# Reading a minibinder's interface with a DUF423 protein

The starting design is a 71-residue minibinder that lays two helices against a largely hydrophobic, helical surface of its target, a eukaryotic DUF423-domain-containing protein.

Target sequence: MRGNGERRRRPAQQPTAQQQLEAAQLAMSSLPLSPSSSVMRTGALFGFAAVALGAFGAHGLKNIISDQHLLKSWETAAHYQLVHSVMLCMCGTLGNQVSNRTSNLFSLGTILFSGSIYGLVLTRWKVLGPVTPIGGLLLLGGWASLGVDFM

Starting binder: SEKYEKMLEKYEKKFAKKIKEKFEEAKELAGGDPELTFKIFIIFLLDLFEEIAFEMLDEWLELNKEDLAAN

Folding the sequences together gives this model.
């Protein structure tokens, strides 16, 4: 009466690559959400900095800079940083459902896009000019990669 | 500066040309099916955005490596 099920301990044939892929896909689909604490921390840091930099732009920067175009550029940089910090937090919550490519593109894109604008406004260093569209392309990549992750 | 404007113009033209090429490539791979064309095109756009961004970054670093190292 002892079960024959335990008799199945013999080494099975090695599964095919397709069988391994199918088993991995099934295991991934049954896992609970696995939040990424590093991506969440990055999003929280960027969001905190965006609020602080936005407040400085609205209240402090006007005492240093009178050029309304630069003040508006600073406001745009803080806004983009805040929006994409929320997206990083969302990527952190979604964890392994979002590729590392997506969160990396949002992180680097935010640093380059908003960081270059802050630097341009404060220093007028024209070397930073081309960095803004580079960051913008990385942010676009982040949104496209997010779409691909759930396609 | 004039060197940065030339770099940006170069990549704007490259980007515009590659978008058109990638759309036609996606359409051909999809056999003309509009839904599949769109899906393939989005994947191509992701790769293109990344490719162009890092090419621009590499060129920017090269144009400024002596200034950055000195400072």
């Amino acid at each position: 009466m002892r079960g024959n099920g335990e008799r199945r301990r013999r080494p099975a044939q090695q599964p095919t690559a397709q069988q391994q892929l199918e088993a991995a896909q099934l295991a991934m689909s049954s896992l609970p959400l696995s939040p990424s604490s590093s991506v969440m921390r990055t999003g929280a840091l960027f969001g905190f900095a965006a609020v602080a930099l936005g407040a400085f732009g609205a209240h402090g920067l006007k005492n240093i800079i009178s050029d309304q175009h630069l003040l508006k550029s600073w406001e745009t940089a803080a806004h983009y940083q805040l929006v994409h910090s929320v997206m990083l937090c969302m990527c952190g919550t979604l964890g392994n459902q979002v590729s590392n490519r997506t969160s990396n593109l949002f992180s680097l894109g935010t640093i380059l896009f908003s960081g270059s604008i802050y630097g341009l406004v404060l220093t007028r260093w024209k070397v930073l000019g081309p960095v803004t569209p580079i960051g913008g392309l990385l942010l676009l990549g982040g949104w496209a990669s997010l779409g691909v992750d759930f396609m | 500066s004039e060197k940065y404007e030339k770099m940006l113009e170069k990549y704007e033209k490259k980007f515009a040309k590659k978008i058109k090429e990638k759309f036609e490539e996606a359409k051909e791979l999809a056999g003309g099916d509009p839904e599949l064309t769109f899906k393939i095109f989005i994947i191509f756009l992701l790769d293109l955005f990344e490719e162009i961004a890092f090419e621009m970054l590499d060129e920017w670093l090269e144009l400024n490596k002596e200034d950055l190292a000195a400072n």

The binder's second helix makes most of the contacts. Ile42 meets target Met151, Leu46 through Leu57 follow the target from Ser145 to Ile134, and Trp60 rests by target Val127. Asp47 and Glu50 form salt bridges with target Arg101, while the first helix leans on target Pro130. Throughout, residues numbered above 100 belong to the target.

All structures and binding changes here are computed, with no measurement to confirm them. Each candidate is built from the incumbent, the best design so far, and compared with it.

## Valine in place of Leu46

Engineered into the starting design, valine in place of Leu46 is predicted to tighten binding greatly. Valine keeps leucine's contacts with target Arg101, Ala144 and Ser145 but gives up Gly141. Binder Ile43 gains target Val148, while Tyr4 loses Lys126. The shorter side chain may let the helix settle closer. This candidate becomes the incumbent.

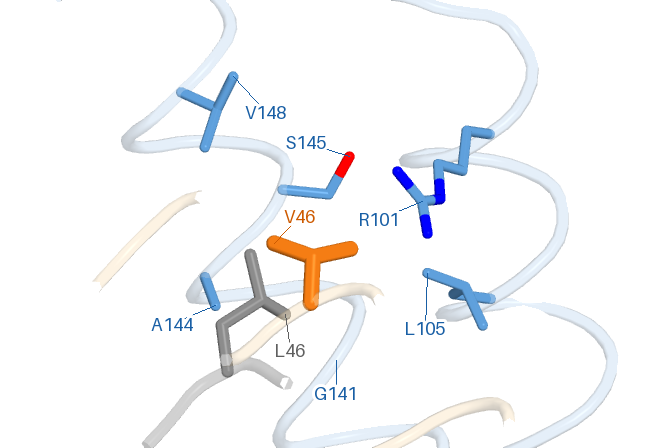
Binder Leu46 (gray) and its valine replacement (orange), with target residues (blue) including Arg101, Ala144 and Ser145. Throughout, dashed lines are the polar contacts of just the one model drawn; the discussion ignores those that don't recur across predictions.

## Leucine in place of Phe49

With leucine in place of Phe49, the modelled binder underperforms the incumbent. The ring spans target Leu137, Leu140, Gly141 and Ala144, whereas leucine reaches only Leu140 and Gly141. Contacts shift elsewhere too, but reduced coverage of this nonpolar patch is a likely cause. Phe49 stays.

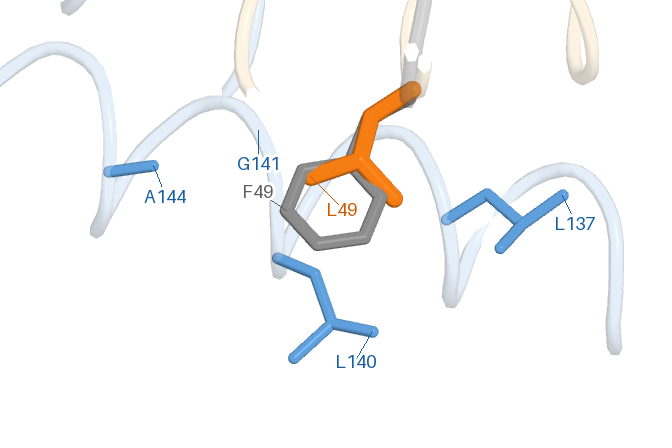
Leucine in place of Phe49, with target Leu137, Leu140, Gly141 and Ala144.

## Leucines in place of Ile42 and Ala53

With leucines in place of both Ile42 and Ala53, the binder is expected to bind much less tightly. In the incumbent, Ile42 touches target Met151, and Ala53 nestles against Leu137 and Leu138. The candidate cannot be placed reliably on the target, and this result cannot separate the substitutions. Both are dropped.

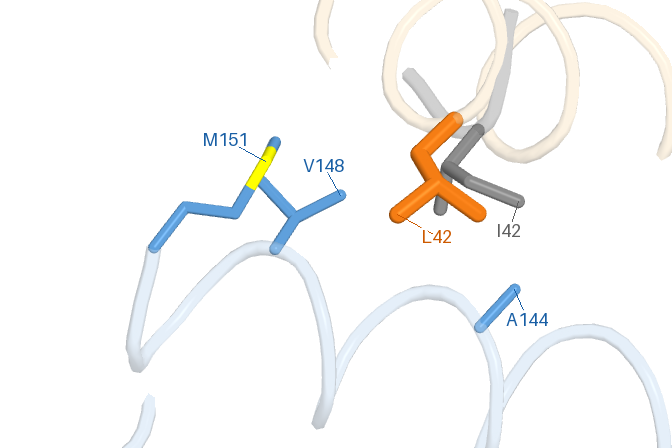
Leucine in place of Ile42, with target Ala144, Val148 and Met151.

## Phenylalanine in place of Trp60

Introduced into the incumbent, phenylalanine in place of Trp60 loosens predicted binding. Both rings cover target Val127, Pro130 and Val131, but only tryptophan has an NH to donate a hydrogen bond to the Val127 backbone. Losing that bond probably matters, and binder Met7 also slips off Pro130. Trp60 remains.

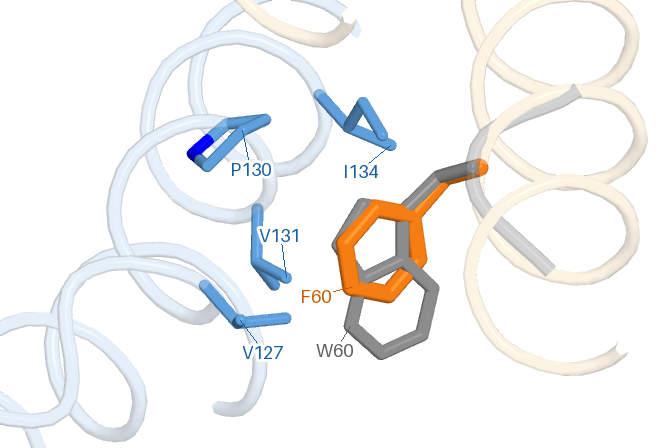
Phenylalanine in place of Trp60, with target Val127, Pro130 and Val131.

## Methionine in place of Ile42

With methionine in place of Ile42, the binder is predicted to outbind the incumbent. Methionine retains the contact with target Met151 and adds Ala144, plausibly because its flexible, unbranched chain reaches farther than isoleucine can. Met42 joins Val46 in the new incumbent.

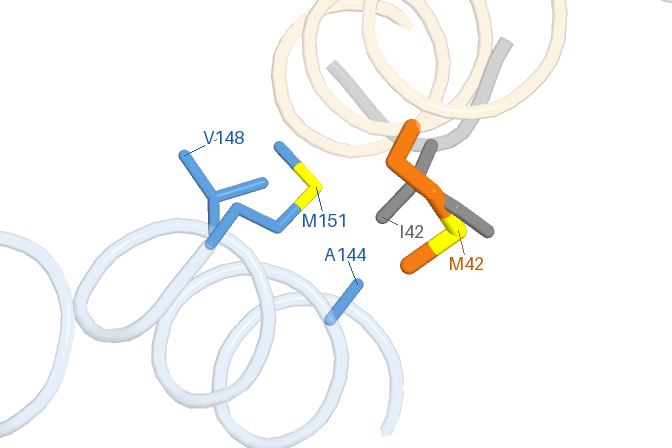
Methionine in place of Ile42, with target Ala144, Val148 and Met151.

## Leucine in place of Phe15

With leucine in place of Phe15, the binder is expected to bind about as tightly. Although Phe15 touches target Leu137 in the starting design, it has no consistent partner in the incumbent, and leucine only grazes Leu137. The ring seems to contribute little here. The incumbent stands.

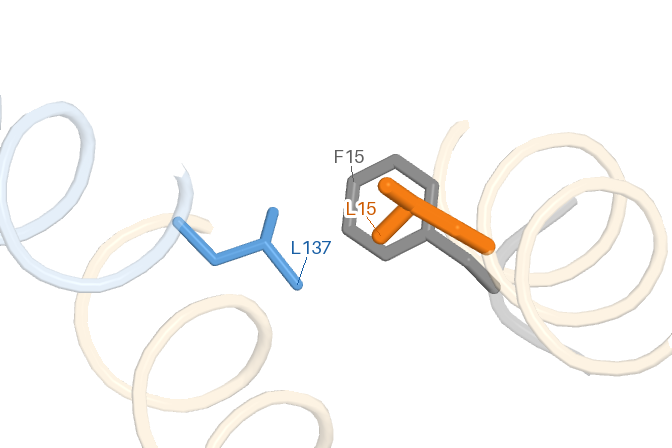
Leucine in place of Phe15, with target Leu137.

## Lysine in place of Ile43

Built into the incumbent, lysine in place of Ile43 roughly preserves predicted binding. Either residue lies against target Val148 and Met151. Lysine's hydrocarbon stem can presumably supply that contact while its charged tip stays exposed. With no clear gain, Ile43 is kept.

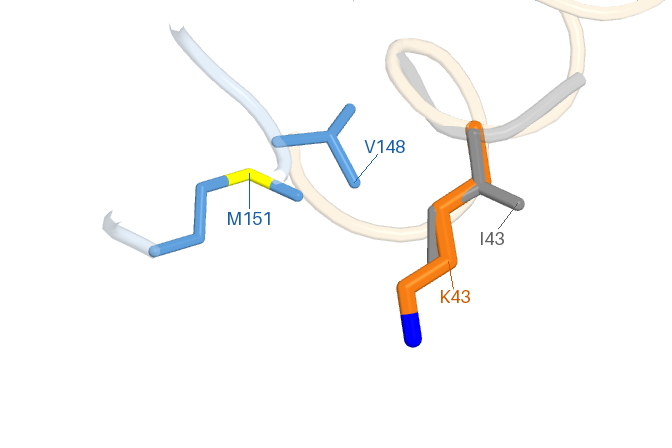
Lysine in place of Ile43, with target Val148 and Met151.

## Tryptophan in place of Phe49

With tryptophan in place of Phe49, the modelled binder falls far behind the incumbent. No dependable bound arrangement emerges, so the new contacts are unknown. The double ring may be too bulky for phenylalanine's seat over target Gly141 and Ala144. Alongside the leucine result, this suggests a close shape requirement, and Phe49 stays.

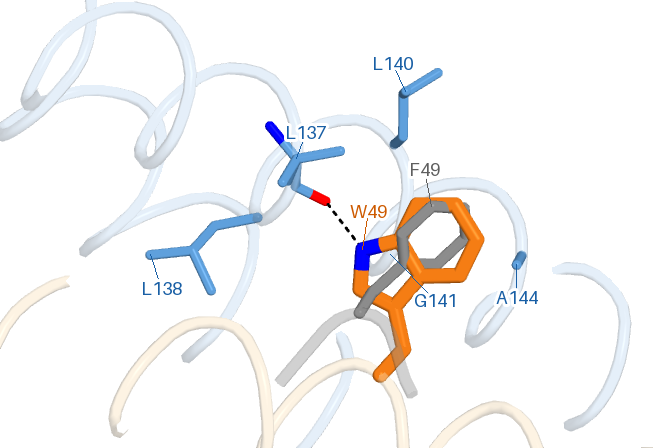
Tryptophan in place of Phe49, with target Leu137, Leu140, Gly141 and Ala144.

## Methionine in place of Leu45, isoleucine in place of Val46

With methionine in place of Leu45 and isoleucine in place of Val46, the binder is expected to bind less tightly. Neither residue at 45 engages the target consistently. Ile46 adds target Val148 to valine's contacts, while binder Ile43 loses Met151. Crowding at 46 would fit valine's earlier advantage over leucine, but the substitutions are not tested separately. Neither is kept.

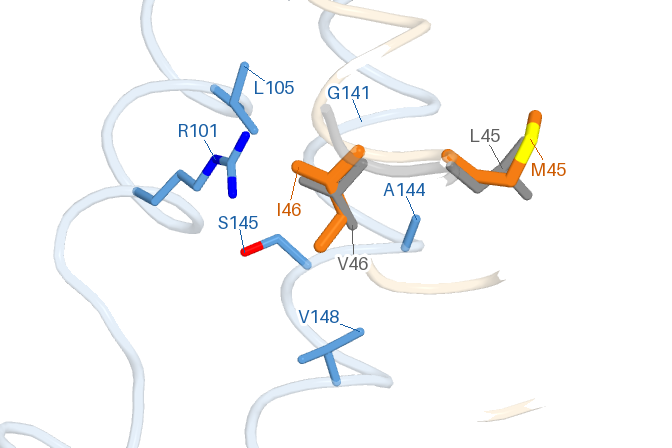
Isoleucine in place of Val46 and methionine in place of Leu45, with target Arg101, Ala144, Ser145 and Val148.

## Phenylalanine in place of Ala53

Engineered into the incumbent, phenylalanine in place of Ala53 is predicted to weaken binding sharply. Alanine's lone methyl group already reaches target Leu137 and Leu138, so a ring may have nowhere to go. The candidate's placement is too uncertain to confirm a clash. Ala53 remains.

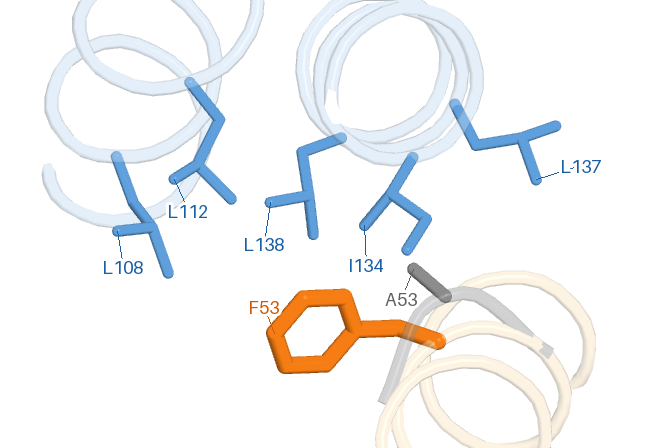
Phenylalanine in place of Ala53, with target Ile134, Leu137 and Leu138.

## Methionine in place of Glu50

With methionine in place of Glu50, the binder is computed to trail the incumbent. Methionine still touches target Arg101 and Leu105, but being neutral, it cannot reproduce glutamate's salt bridge to the arginine. Binder Asp47 loses its bridge as well, pointing to lost charge pairing as the cost. Glu50 stays.

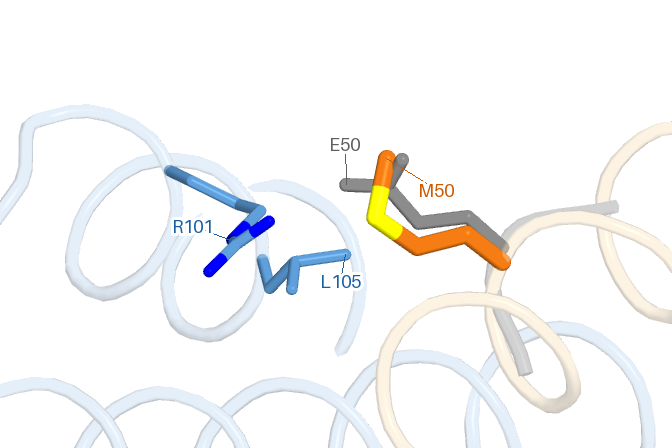
Methionine in place of Glu50, with target Arg101 and Leu105.

## Tryptophan in place of Glu50

With tryptophan in place of Glu50, binding is expected to be far weaker. The ring keeps target Leu105 and reaches Leu138, but this position's salt bridge to Arg101 disappears, and binder Phe54 loses Leu138. Tryptophan seems to sacrifice a charge pair only to take over a neighbour's contact. It is set aside.

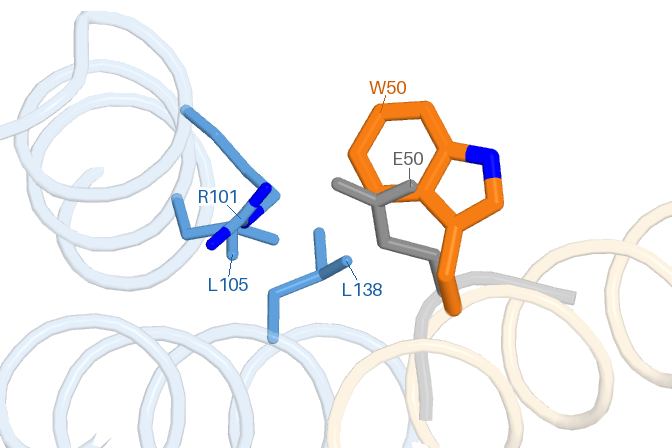
Tryptophan in place of Glu50, with target Arg101, Leu105 and Leu138.

## Tyrosine in place of Phe23, valine in place of Asn64

Introduced together, tyrosine in place of Phe23 and valine in place of Asn64 tighten predicted binding. Position 23 has no lasting target contact in either form, and position 64 merely brushes target Val127 before and after. The contacts do not explain the gain, and neither substitution can claim it alone. Both enter the incumbent.

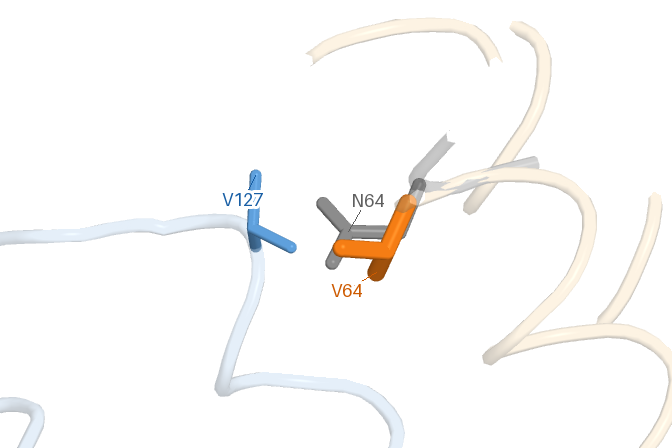
Valine in place of Asn64, with target Val127.

## Isoleucine in place of Ala53

With isoleucine in place of Ala53, the modelled binder underperforms the incumbent by a wide margin. Isoleucine meets the same target residues, Leu137 and Leu138, but its neighbours suffer: Asp47 loses its salt bridge to Arg101, Ile52 leaves Leu137 and Phe54 leaves Leu108. Although binder Leu8 gains Pro133, the extra bulk appears to wedge the second helix away. Ala53 is retained.

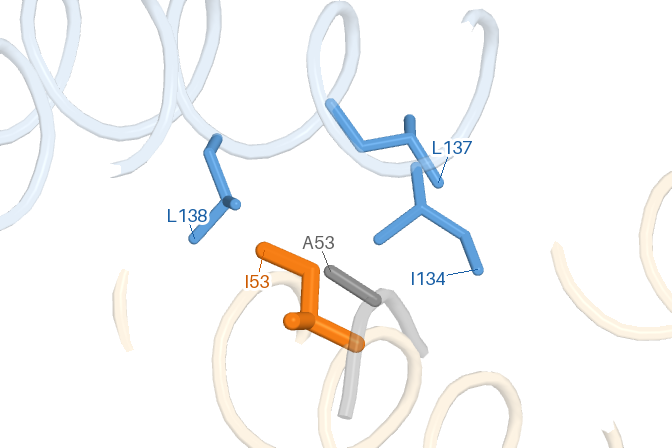
Isoleucine in place of Ala53, with target Ile134, Leu137 and Leu138.

## Tryptophan in place of Leu8

With tryptophan in place of Leu8, the binder is expected to hold less tightly. Leucine sits against target Pro130, alongside binder Tyr4 and Met7, whereas tryptophan meets Pro133 instead. The large ring may fit poorly into the cluster around Pro130. Leu8 stays.

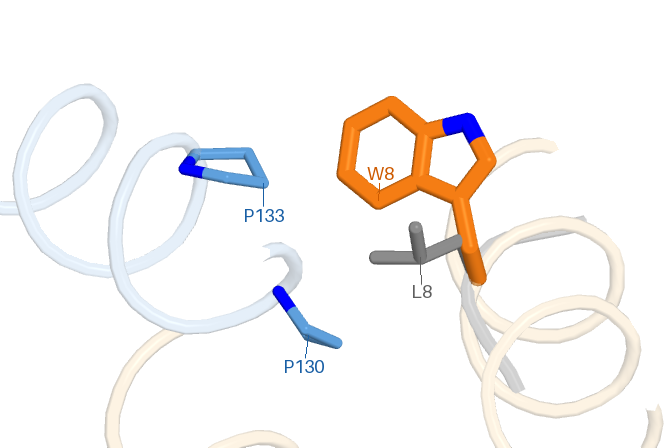
Tryptophan in place of Leu8, with target Pro130 and Pro133.

## Glutamine in place of Asn71

Built into the incumbent, glutamine in place of Asn71 leaves predicted binding essentially unchanged. Neither amide makes a stable target contact from this terminal loop, so an extra methylene group probably has little to influence. The incumbent stands.

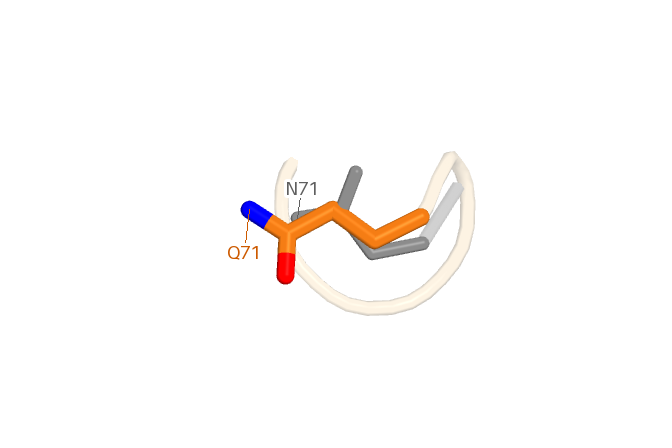
Glutamine in place of Asn71, with no target residue near enough to show.

## Tyrosine in place of Ala53, serine in place of Asp67

With tyrosine in place of Ala53 and serine in place of Asp67, the binder is predicted to fall far short of the incumbent. Ala53 fits against target Leu137 and Leu138, while Asp67 only skims Val127. The candidate yields no trustworthy complex to compare. Bulk at 53 is the likelier culprit, given the single substitutions there, though serine's effect is unknown. Both are discarded.

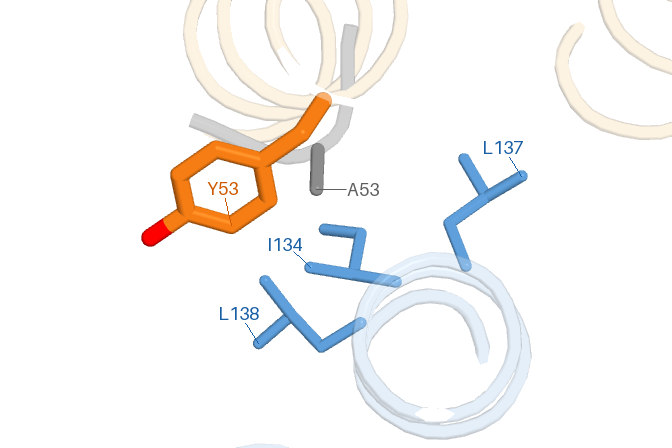
Tyrosine in place of Ala53, with target Ile134, Leu137 and Leu138.

## Glutamine in place of Ile52

With glutamine in place of Ile52, the binder is expected to bind about as well as before. Both side chains touch target Leu137, suggesting that glutamine's methylene groups suffice for this contact. The substitution is not carried forward.

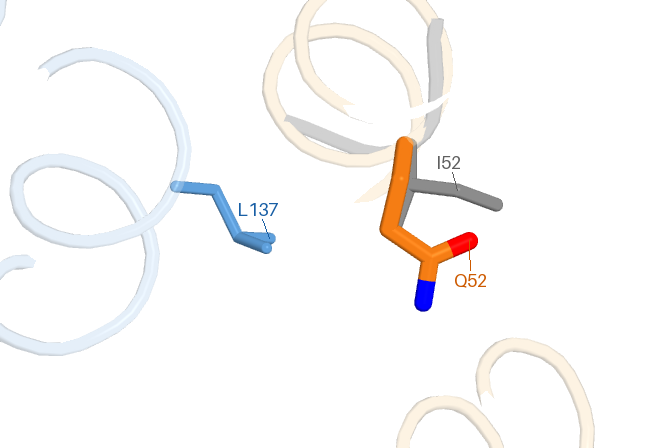
Glutamine in place of Ile52, with target Leu137.

## The resulting design

The best design overall carries tyrosine in place of Phe23, methionine in place of Ile42, valine in place of Leu46 and valine in place of Asn64. It is predicted to bind far better than the start, with a confidently modelled interface.

Final binder: SEKYEKMLEKYEKKFAKKIKEKYEEAKELAGGDPELTFKIFMIFLVDLFEEIAFEMLDEWLELVKEDLAAN

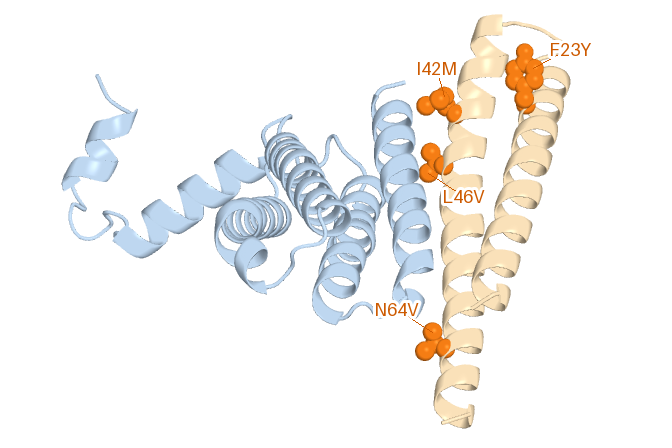
The final complex, with the target pale blue, the binder pale orange and side chains that differ from the start as orange spheres.

## What this target wants

The predictions favor a mostly hydrophobic helix lying close along the target, with size matched to each site. Alanine suits binder position 53, opposite target Leu137 and Leu138, and valine suits 46, opposite Ala144 and Ser145. Between them, position 49 does best with phenylalanine, while at 42 methionine's reach is useful. On the first helix, leucine at 8 is preferred to tryptophan.

Polar contacts complete the fit. The models favor acidic Glu50, accompanied by Asp47, facing target Arg101, and tryptophan at 60 for its hydrogen bond to the target's Val127 backbone. Tyr23 and Val64 help as a pair for reasons that remain unclear, and positions 15, 43, 52 and 71 tolerate the alternatives tried.

Above all, the predictions argue against added bulk in the middle of the interface. Every candidate with a larger residue at 53, or with tryptophan at 49 or 50, is expected to bind far more weakly.